# A helical minibinder against a Streptomyces Roadblock/LAMTOR2 protein

The target was a Roadblock/LAMTOR2 domain-containing protein from Streptomyces, and the binder was an 84-residue miniprotein.

Target sequence: MATEAELTGELERLRACVAQVTGALVVDDDGRVLARDVSGTVQHPLGPRTADALRAALHLAAAAGHGTAHELLVRADHGWVGAYTAGPSAALALVTAPQANVGRLRLEARRSSTRIGALIEGAPGPQENTRP

Starting binder: SFMIYGGLYVIAFAYARENGDEKSLQEVLRMIERVIERKEAGASPAEVAEGIEKILDRLEELVKDDPELARLVEEVREMLRRAQ

The predicted pose of the binder on its target:
């Protein structure tokens, strides 16, 4: 059972790990914002655009025969825009300055999105009831 | 649910690749796009779920002779039930 505070805490941890992250959101598949940590000027709501972009990435990965998408990174004129699946129904959106170390960003974003997905699902650790 | 859309795309493209059935692929892709458009236009969660069910019904018909793909259709259908 995830609270907004728990999700925001994960976003704050992400920014602490990757200083060039200037904004981050947790969104659902409708684009509604479940949590945010934004220090910059976001003129347009990124929530719906993140949902749109992930659906397009899911389409592209499937068309390529590569299965489902988990990560989308866009290198733009003024930084990176990232979208990561966070469990089955949510996503982590982030924006960075252009100097961001993309290797570090990908590592920390994956870790954050995994934790966020687990929080939203209320899922316990891997020793649960699914043993053969 | 992102996993639901991912599943629909994976099944549709896998089916089309195995069968060379571009026409059915385009039909399913249009159905998915229509659901997304209706959702963005304010369709209720129940209406969106109904649209996804219709896509699953069509995919089930297309893949009925392919046990592996039929199993994937059922997995996505279960995801939809749990999301409701």
């Amino acid at each position: 059972m995830a609270t907004e505070a728990e999700l925001t805490g994960e976003l704050e941890r992400l920014r602490a790990c990757v200083a060039q992250v200037t904004g981050a959101l947790v969104v659902d598949d409708d684009g509604r914002v479940l949590a945010r940590d934004v220090s910059g000027t976001v003129q347009h709501p990124l929530g719906p655009r993140t949902a749109d972009a992930l659906r397009a990435a899911l389409h592209l990965a499937a068309a390529a025969g590569h299965g489902t998408a988990h990560e989308l990174l866009v290198r733009a004129d003024h930084g990176w825009v990232g979208a990561y699946t966070a469990g089955p129904s949510a996503a982590l959106a982030l924006v960075t300055a252009p100097q961001a170390n993309v290797g570090r960003l990908r590592l920390e974003a994956r870790r954050s999105s995994t934790r966020i997905g687990a929080l939203i699902e209320g899922a316990p650790g891997p020793q649960e009831n699914t043993r053969p | 649910s992102f996993m639901i859309y991912g599943g629909l795309y994976v099944i549709a493209f896998a089916y089309a690749r195995e069968n060379g059935d571009e026409k059915s692929l385009q039909e399913v892709l249009r159905m998915i796009e229509r659901v997304i458009e209706r959702k963005e236009a304010g369709a209720s969660p129940a209406e969106v779920a109904e649209g996804i069910e219709k896509i699953l019904d069509r995919l089930e018909e297309l893949v009925k002779d392919d046990p592996e793909l039929a199993r994937l259709v059922e997995e996505v259908r279960e995801m939809l039930r749990r999301a409701q």

The site on the target included a helical face running from Ala51 to Ala63 and the following loop, which held Gly67 and Thr68. Nearby lay the segment from Pro88 to Ala91 and an acidic run of Asp28, Asp29 and Asp30.

All structures and effects on binding were computed, not measured. Each variant was made from the best design so far, called the parent, and compared with it.

## The helical face and its flanking loops

On the first prediction, G6A+F13Y would make binding stronger. The starting binder could not be placed reliably on the target, but this variant could. Its Ala6 rested against target Leu58 and Thr68, while Tyr13 lay over target His59, Ala62 and Ala63 and hydrogen-bonded to the histidine. Alanine may have steadied the binder's first helix, and the hydroxyl may have helped orient it. Both mutations were kept.

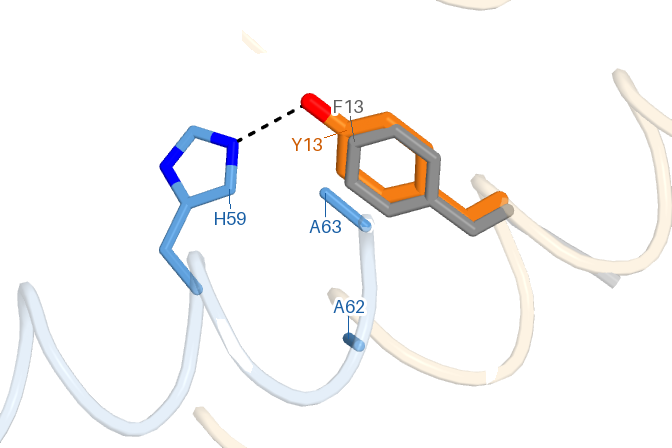
F13Y beside target His59, Ala62 and Ala63, with the old side chain gray, the new one orange and target residues blue, as in every close-up. Throughout, dashed lines are the polar contacts of just the one model drawn; some don't hold up in repeat predictions, and the text doesn't count them.

M3I+K39Y seemed to hurt predicted binding. In the parent, Met3 touched target Thr68 and Pro88, and Lys39, on the second helix, formed salt bridges with target Asp29 and Asp30. The variant had no dependable placement. Losing a positive charge beside the acidic loop was a plausible cause, although the branched isoleucine could also have contributed.

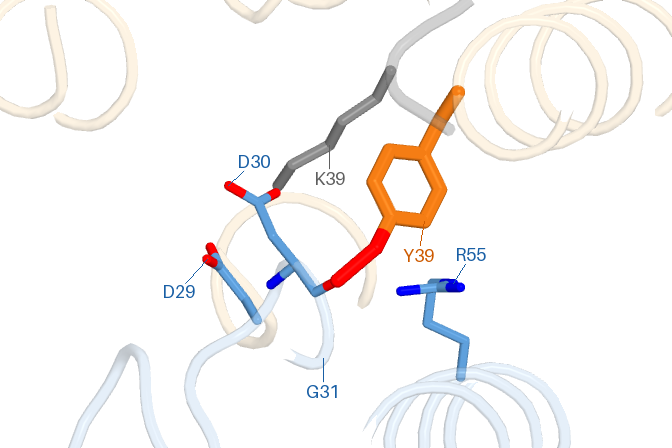
K39Y with target Asp29, Asp30 and Arg55.

The M3A+V10I variant was predicted to bind the target better, and it became the parent. Binder Ala3 gave up methionine's contact with target Thr68 but retained the packing and backbone hydrogen bond with Pro88. Binder Ile10 reached both target Gly67 and Thr68, where valine had met only Gly67. The longer side chain may thus have taken over a contact that position 3 released.

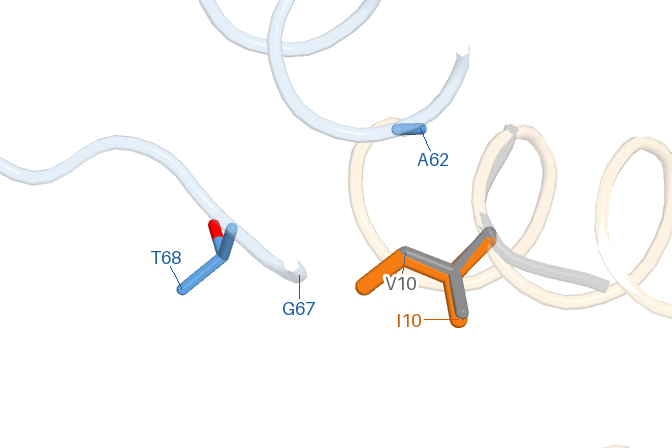
V10I with target Ala62, Gly67 and Thr68.

As modelled, S1N+K39A would make binding far weaker. The parent's Ser1 had hydrogen-bonded to target Asp29 through its backbone and to the Pro88 backbone through its hydroxyl, while Lys39 paired with target Asp30. With both replaced, no reliable complex emerged, and either loss could have been responsible.

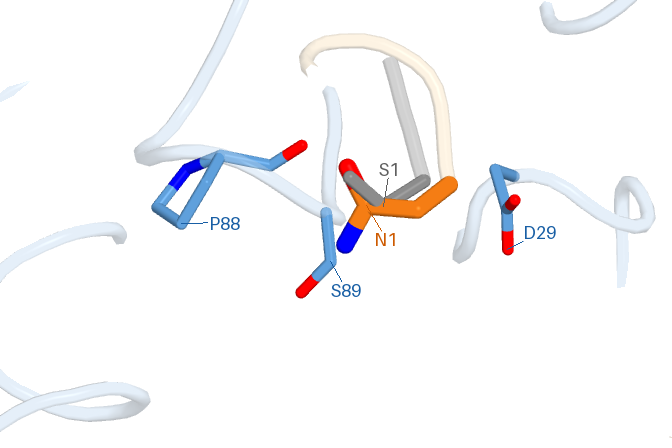
S1N, superimposed on the parent's pose, with target Asp29, Pro88 and Ser89.

I10Y appeared to weaken computed binding. The binder's new tyrosine still touched target Gly67 but lost isoleucine's contact with Thr68. A compact, branched side chain probably fitted this loop more closely than a long, flat ring.

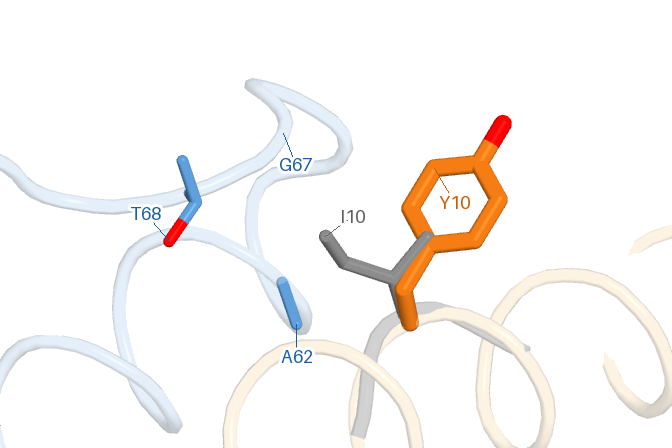
I10Y with target Ala62, Gly67 and Thr68.

## The pocket between Leu54 and Ala90

The F2M variant was predicted to bind far worse. Binder Phe2 had occupied a pocket lined by target Ala51, Leu54, Arg55 and Leu58, together with Asp29 and Ser89 to Ala91, and its backbone hydrogen-bonded to that of Pro88. With methionine, the binder's position became uncertain. Hydrophobicity alone was apparently insufficient, perhaps because a flexible chain could not fill the space as a rigid ring did.

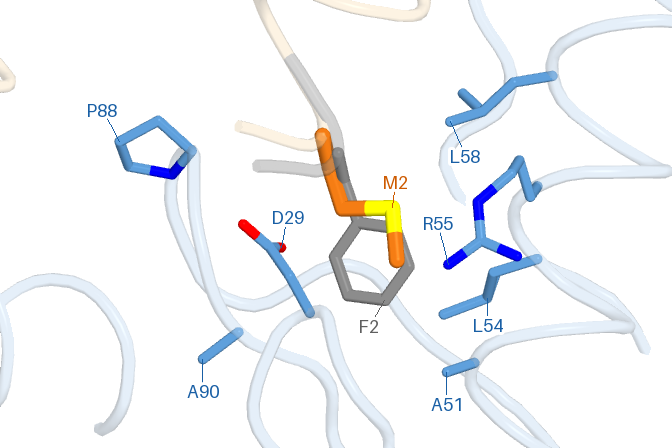
F2M among target Ala51, Leu54, Leu58, Pro88 and Ala90.

By the same calculation, F2V would also make binding far weaker. No convincing arrangement replaced the one built around binder Phe2. Valine, short and branched close to the backbone, was probably unable to reach across the pocket.

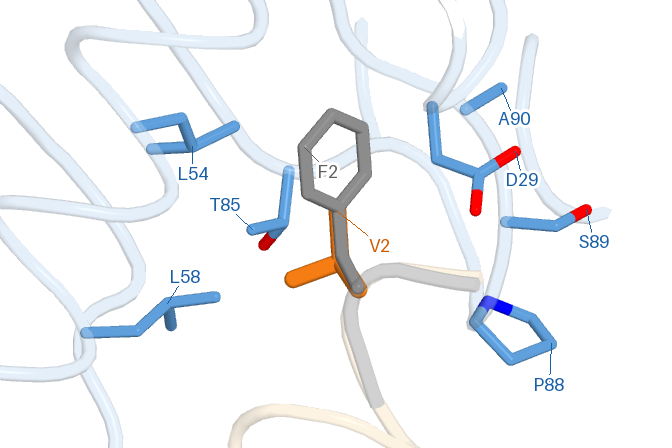
F2V, overlaid on the parent's pose, with target Leu54, Leu58, Pro88 and Ala90.

## Around Asp52 and Arg55

Y5F+I10S seemed to hurt predicted binding severely. In the parent, Tyr5 leaned on target Arg55 and Ile10 covered target Gly67 and Thr68, whereas the variant could not be positioned with confidence. One mutation removed a hydroxyl and the other traded hydrophobic bulk for a small polar group, and their costs could not be separated.

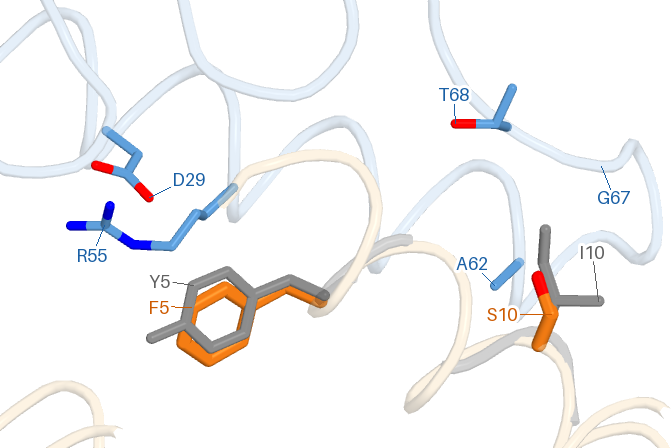
Y5F+I10S with target Asp29, Arg55, Ala62, Gly67 and Thr68.

The E40K variant was predicted to bind far better and was carried forward. Binder Glu40 had formed a salt bridge with target Arg55 while lying near the like charge of Asp52. Lys40 reversed this arrangement, pairing with Asp52 and lying near Arg55. That exchange alone did not explain so large a gain. Possibly a positive charge better suited the wider surroundings, which included the target's acidic loop.

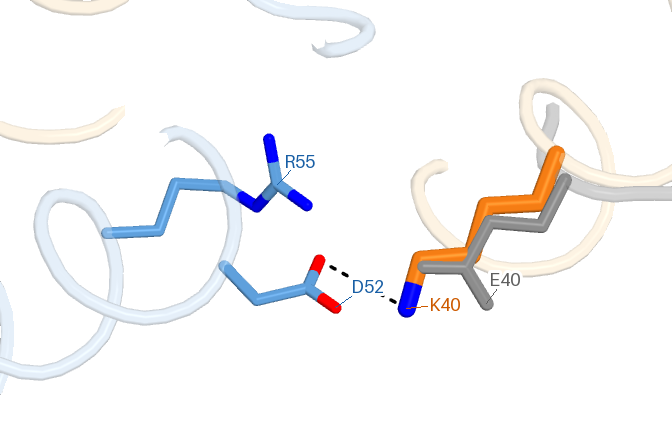
E40K with target Asp52 and Arg55.

On this prediction, Y9I+I36K would make binding far weaker. Binder Tyr9 had rested on target His59, and binder Ile36 on target Arg55, but the variant had no well-defined placement. Removing the ring may have left the histidine poorly covered, and the new lysine may have been repelled by the arginine.

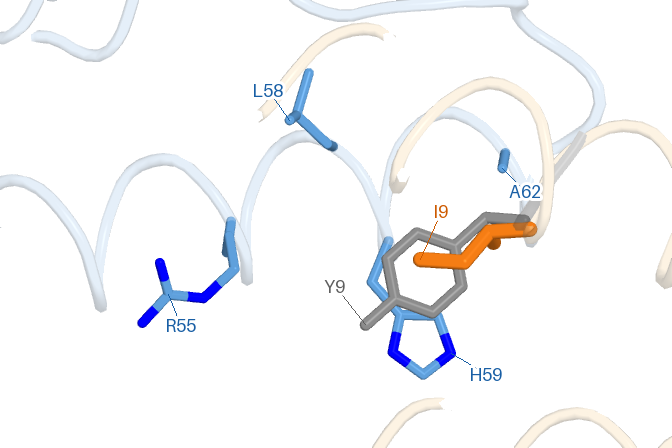
Y9I, set on the parent's pose, with target Arg55, Leu58, His59 and Ala62.

## The binder's amino terminus

S1M+E18A seemed to help modelled binding, and both mutations passed into the parent. Binder Met1 exchanged serine's hydrogen bonds for packing against target Asp29 and a backbone hydrogen bond to Ser89. Position 18 made no lasting contact before or after. Elsewhere, binder Leu29 met target His59, binder Lys39 approached the like charge of target Arg32, and binder Phe2 lost touch with target Arg55. The gain could have come from the new terminus, the removal of a negative charge, or both.

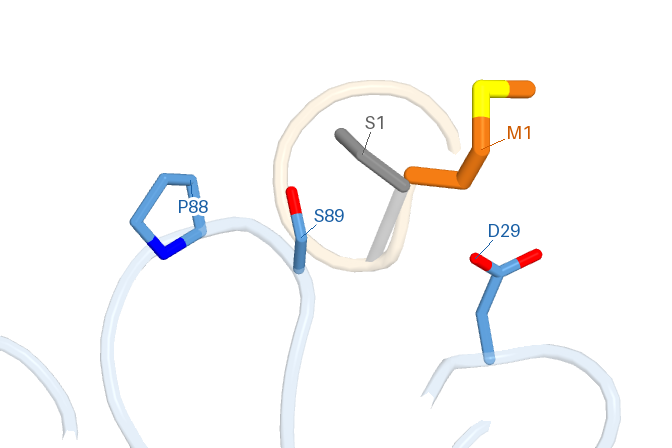
S1M with target Asp29, Pro88 and Ser89.

The M1V variant was computed to bind worse. Binder Val1 still touched target Asp29, but its backbone hydrogen bond moved from Ser89 to that aspartate. Binder Phe2 regained target Arg55, while binder Ile10 lost a contact it had by then made with target Ala62. These shifts suggested that the first residue influenced how the whole helix was seated.

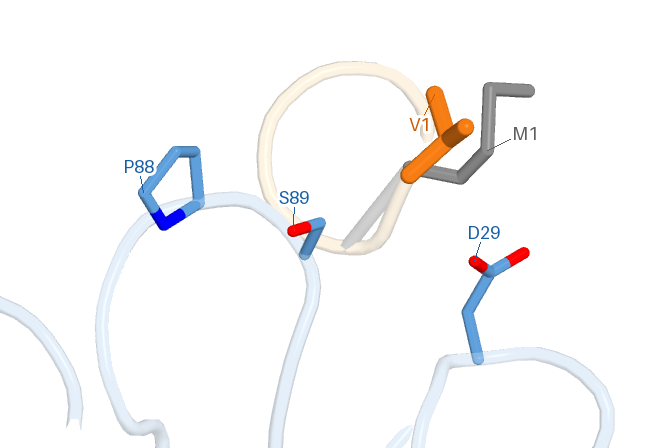
M1V with target Asp29, Pro88 and Ser89.

As calculated, F2Y would make binding weaker. Binder Tyr2 stayed in the pocket and kept the backbone hydrogen bond with target Pro88, losing contact with Asp28 and gaining Arg55. Binder Met1 also gained a backbone hydrogen bond to target Asp29. The added hydroxyl had no evident partner, so burying it among largely nonpolar side chains was probably costly.

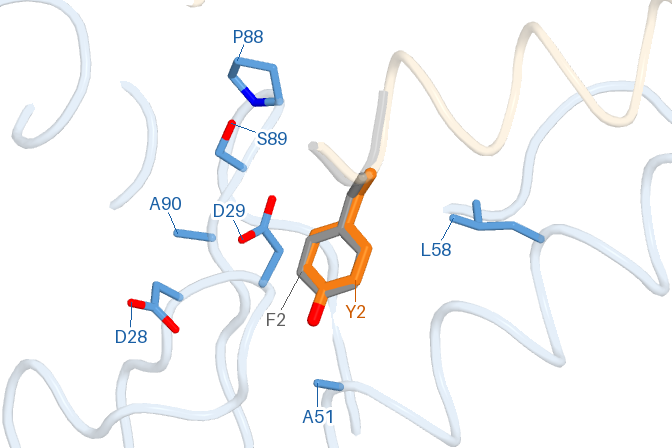
F2Y among target Asp28, Asp29, Ala51, Leu58 and Pro88.

## From Leu58 and His59 to the edges of the site

Y9F+I36F appeared to hurt predicted binding greatly. Yet binder Phe9 touched target Leu58 and His59 just as tyrosine had, and binder Phe36 lay against target Arg55 as isoleucine had. Binder Lys39 was even relieved of its closeness to target Arg32. The contacts did not account for this loss.

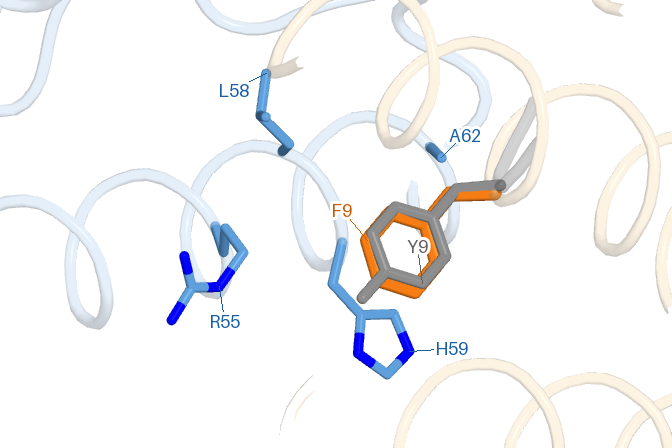
Y9F with target Arg55, Leu58, His59 and Ala62.

The F2V+A6I variant was predicted to bind far worse, and it yielded no trustworthy complex. It took the ring out of the pocket and enlarged binder Ala6, which had sat against target Leu58. Since F2V alone had been very damaging in an earlier parent, the result said little about isoleucine at position 6.

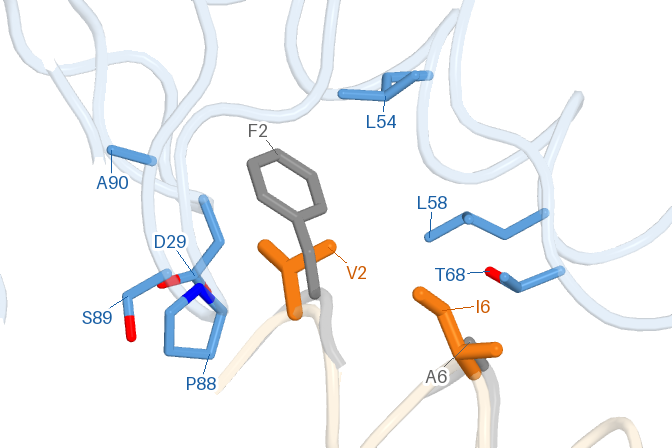
F2V+A6I, superimposed on the parent's pose, with target Leu54, Leu58, Thr68 and Pro88.

In the modelling, A6W would make binding far weaker. The methyl group of binder Ala6 had fitted against target Leu58, and with tryptophan there the binder could no longer be placed reliably. The helices probably approached too closely at this point to admit an indole ring.

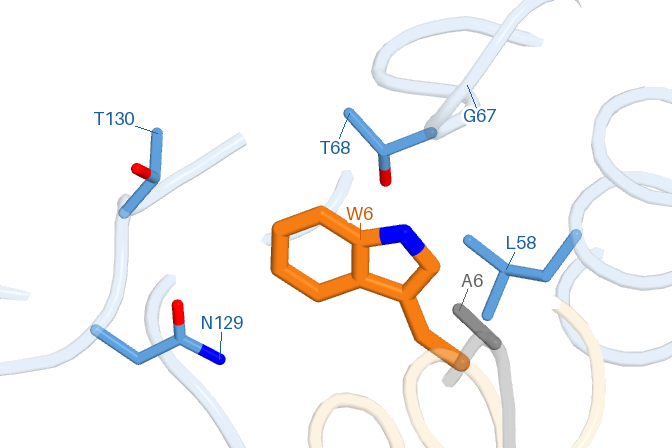
A6W with target Leu58, Gly67 and Thr68.

Y13F seemed to impair predicted binding. The binder's ring still covered target His59, Ala62 and Ala63, but the hydrogen bond to His59 was gone. Binder Ile10 and Leu29 also parted from target Ala62 and His59, respectively, while binder Phe2 regained target Arg55. This reversal isolated one mutation of the first variant and supported a role for the hydroxyl, perhaps in holding the helix in register.

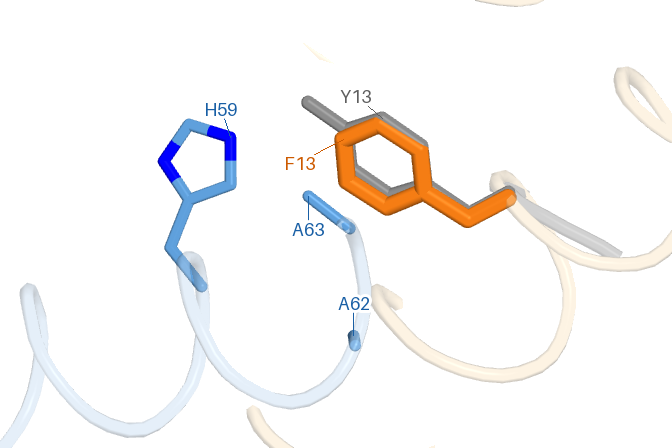
Y13F with target His59, Ala62 and Ala63.

The M1E+F2Y variant was computed to bind far worse. Binder Met1 had lain against target Asp29, next to Phe2 in its pocket, and the double mutant had no secure position. F2Y alone had been less harmful and had preserved the complex, so glutamate probably added to the damage, plausibly through repulsion from the target's aspartates.

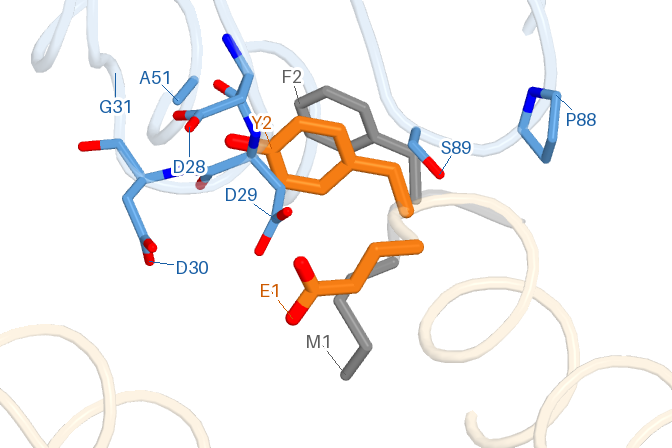
M1E+F2Y, overlaid on the parent's pose, with target Asp28, Asp29, Asp30, Pro88 and Ser89.

On this prediction, R17M+K39R would make binding far weaker. Binder residue 17 only grazed target Ala62, Ala63 and Gly65, whether it was arginine or methionine. Binder Arg39 kept lysine's salt bridges with target Asp29 and Asp30 and was no longer close to Arg32. These contacts offered no clear reason for the decline, and neither mutation could be singled out.

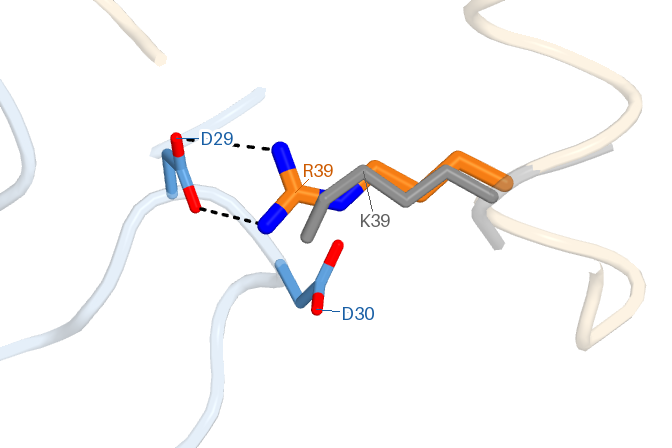
K39R with target Asp29 and Asp30.

## The interface as a whole

The best design carried S1M+M3A+G6A+V10I+F13Y+E18A+E40K. Its interface was modelled with confidence, and it was predicted to bind far better than the starting binder.

Final binder: MFAIYAGLYIIAYAYARANGDEKSLQEVLRMIERVIERKKAGASPAEVAEGIEKILDRLEELVKDDPELARLVEEVREMLRRAQ

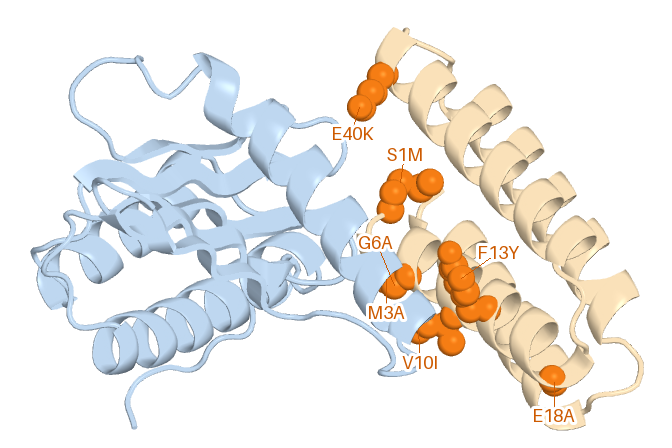
The final complex, with the target pale blue, the binder pale orange and side chains that differ from the start as orange spheres.

The predictions favored a first helix anchored by phenylalanine at position 2, in the pocket between target Leu54, Leu58 and Ala90. The backbone of binder residues 2 and 3 hydrogen-bonded to target Pro88, and alanine sufficed at position 3. Methionine was preferred to valine at position 1. Further along, the favored binder residues were a small alanine at 6 against target Leu58, isoleucine at 10 over target Gly67 and Thr68, and tyrosine at 13 to hydrogen-bond with target His59.

On the second helix, the clearest predicted gain came from lysine at 40, opposite target Asp52, while Lys39 paired with target Asp29 and Asp30. Binder Tyr5 and Ile36 covered target Arg55, and binder Tyr9 and Leu29 met target His59. Positions 5, 9, 36 and 39 were changed only alongside other mutations, always unfavorably, so keeping them was prudent although their individual needs remained unresolved.

The predictions disfavored a nonaromatic or hydroxyl-bearing residue at binder position 2, great bulk at 6, tyrosine at 10, loss of the hydroxyl at 13, and negative charge at 40 and probably at 1. They also counselled caution with conservative substitutions, since some variants kept nearly all their contacts and were still expected to bind far worse.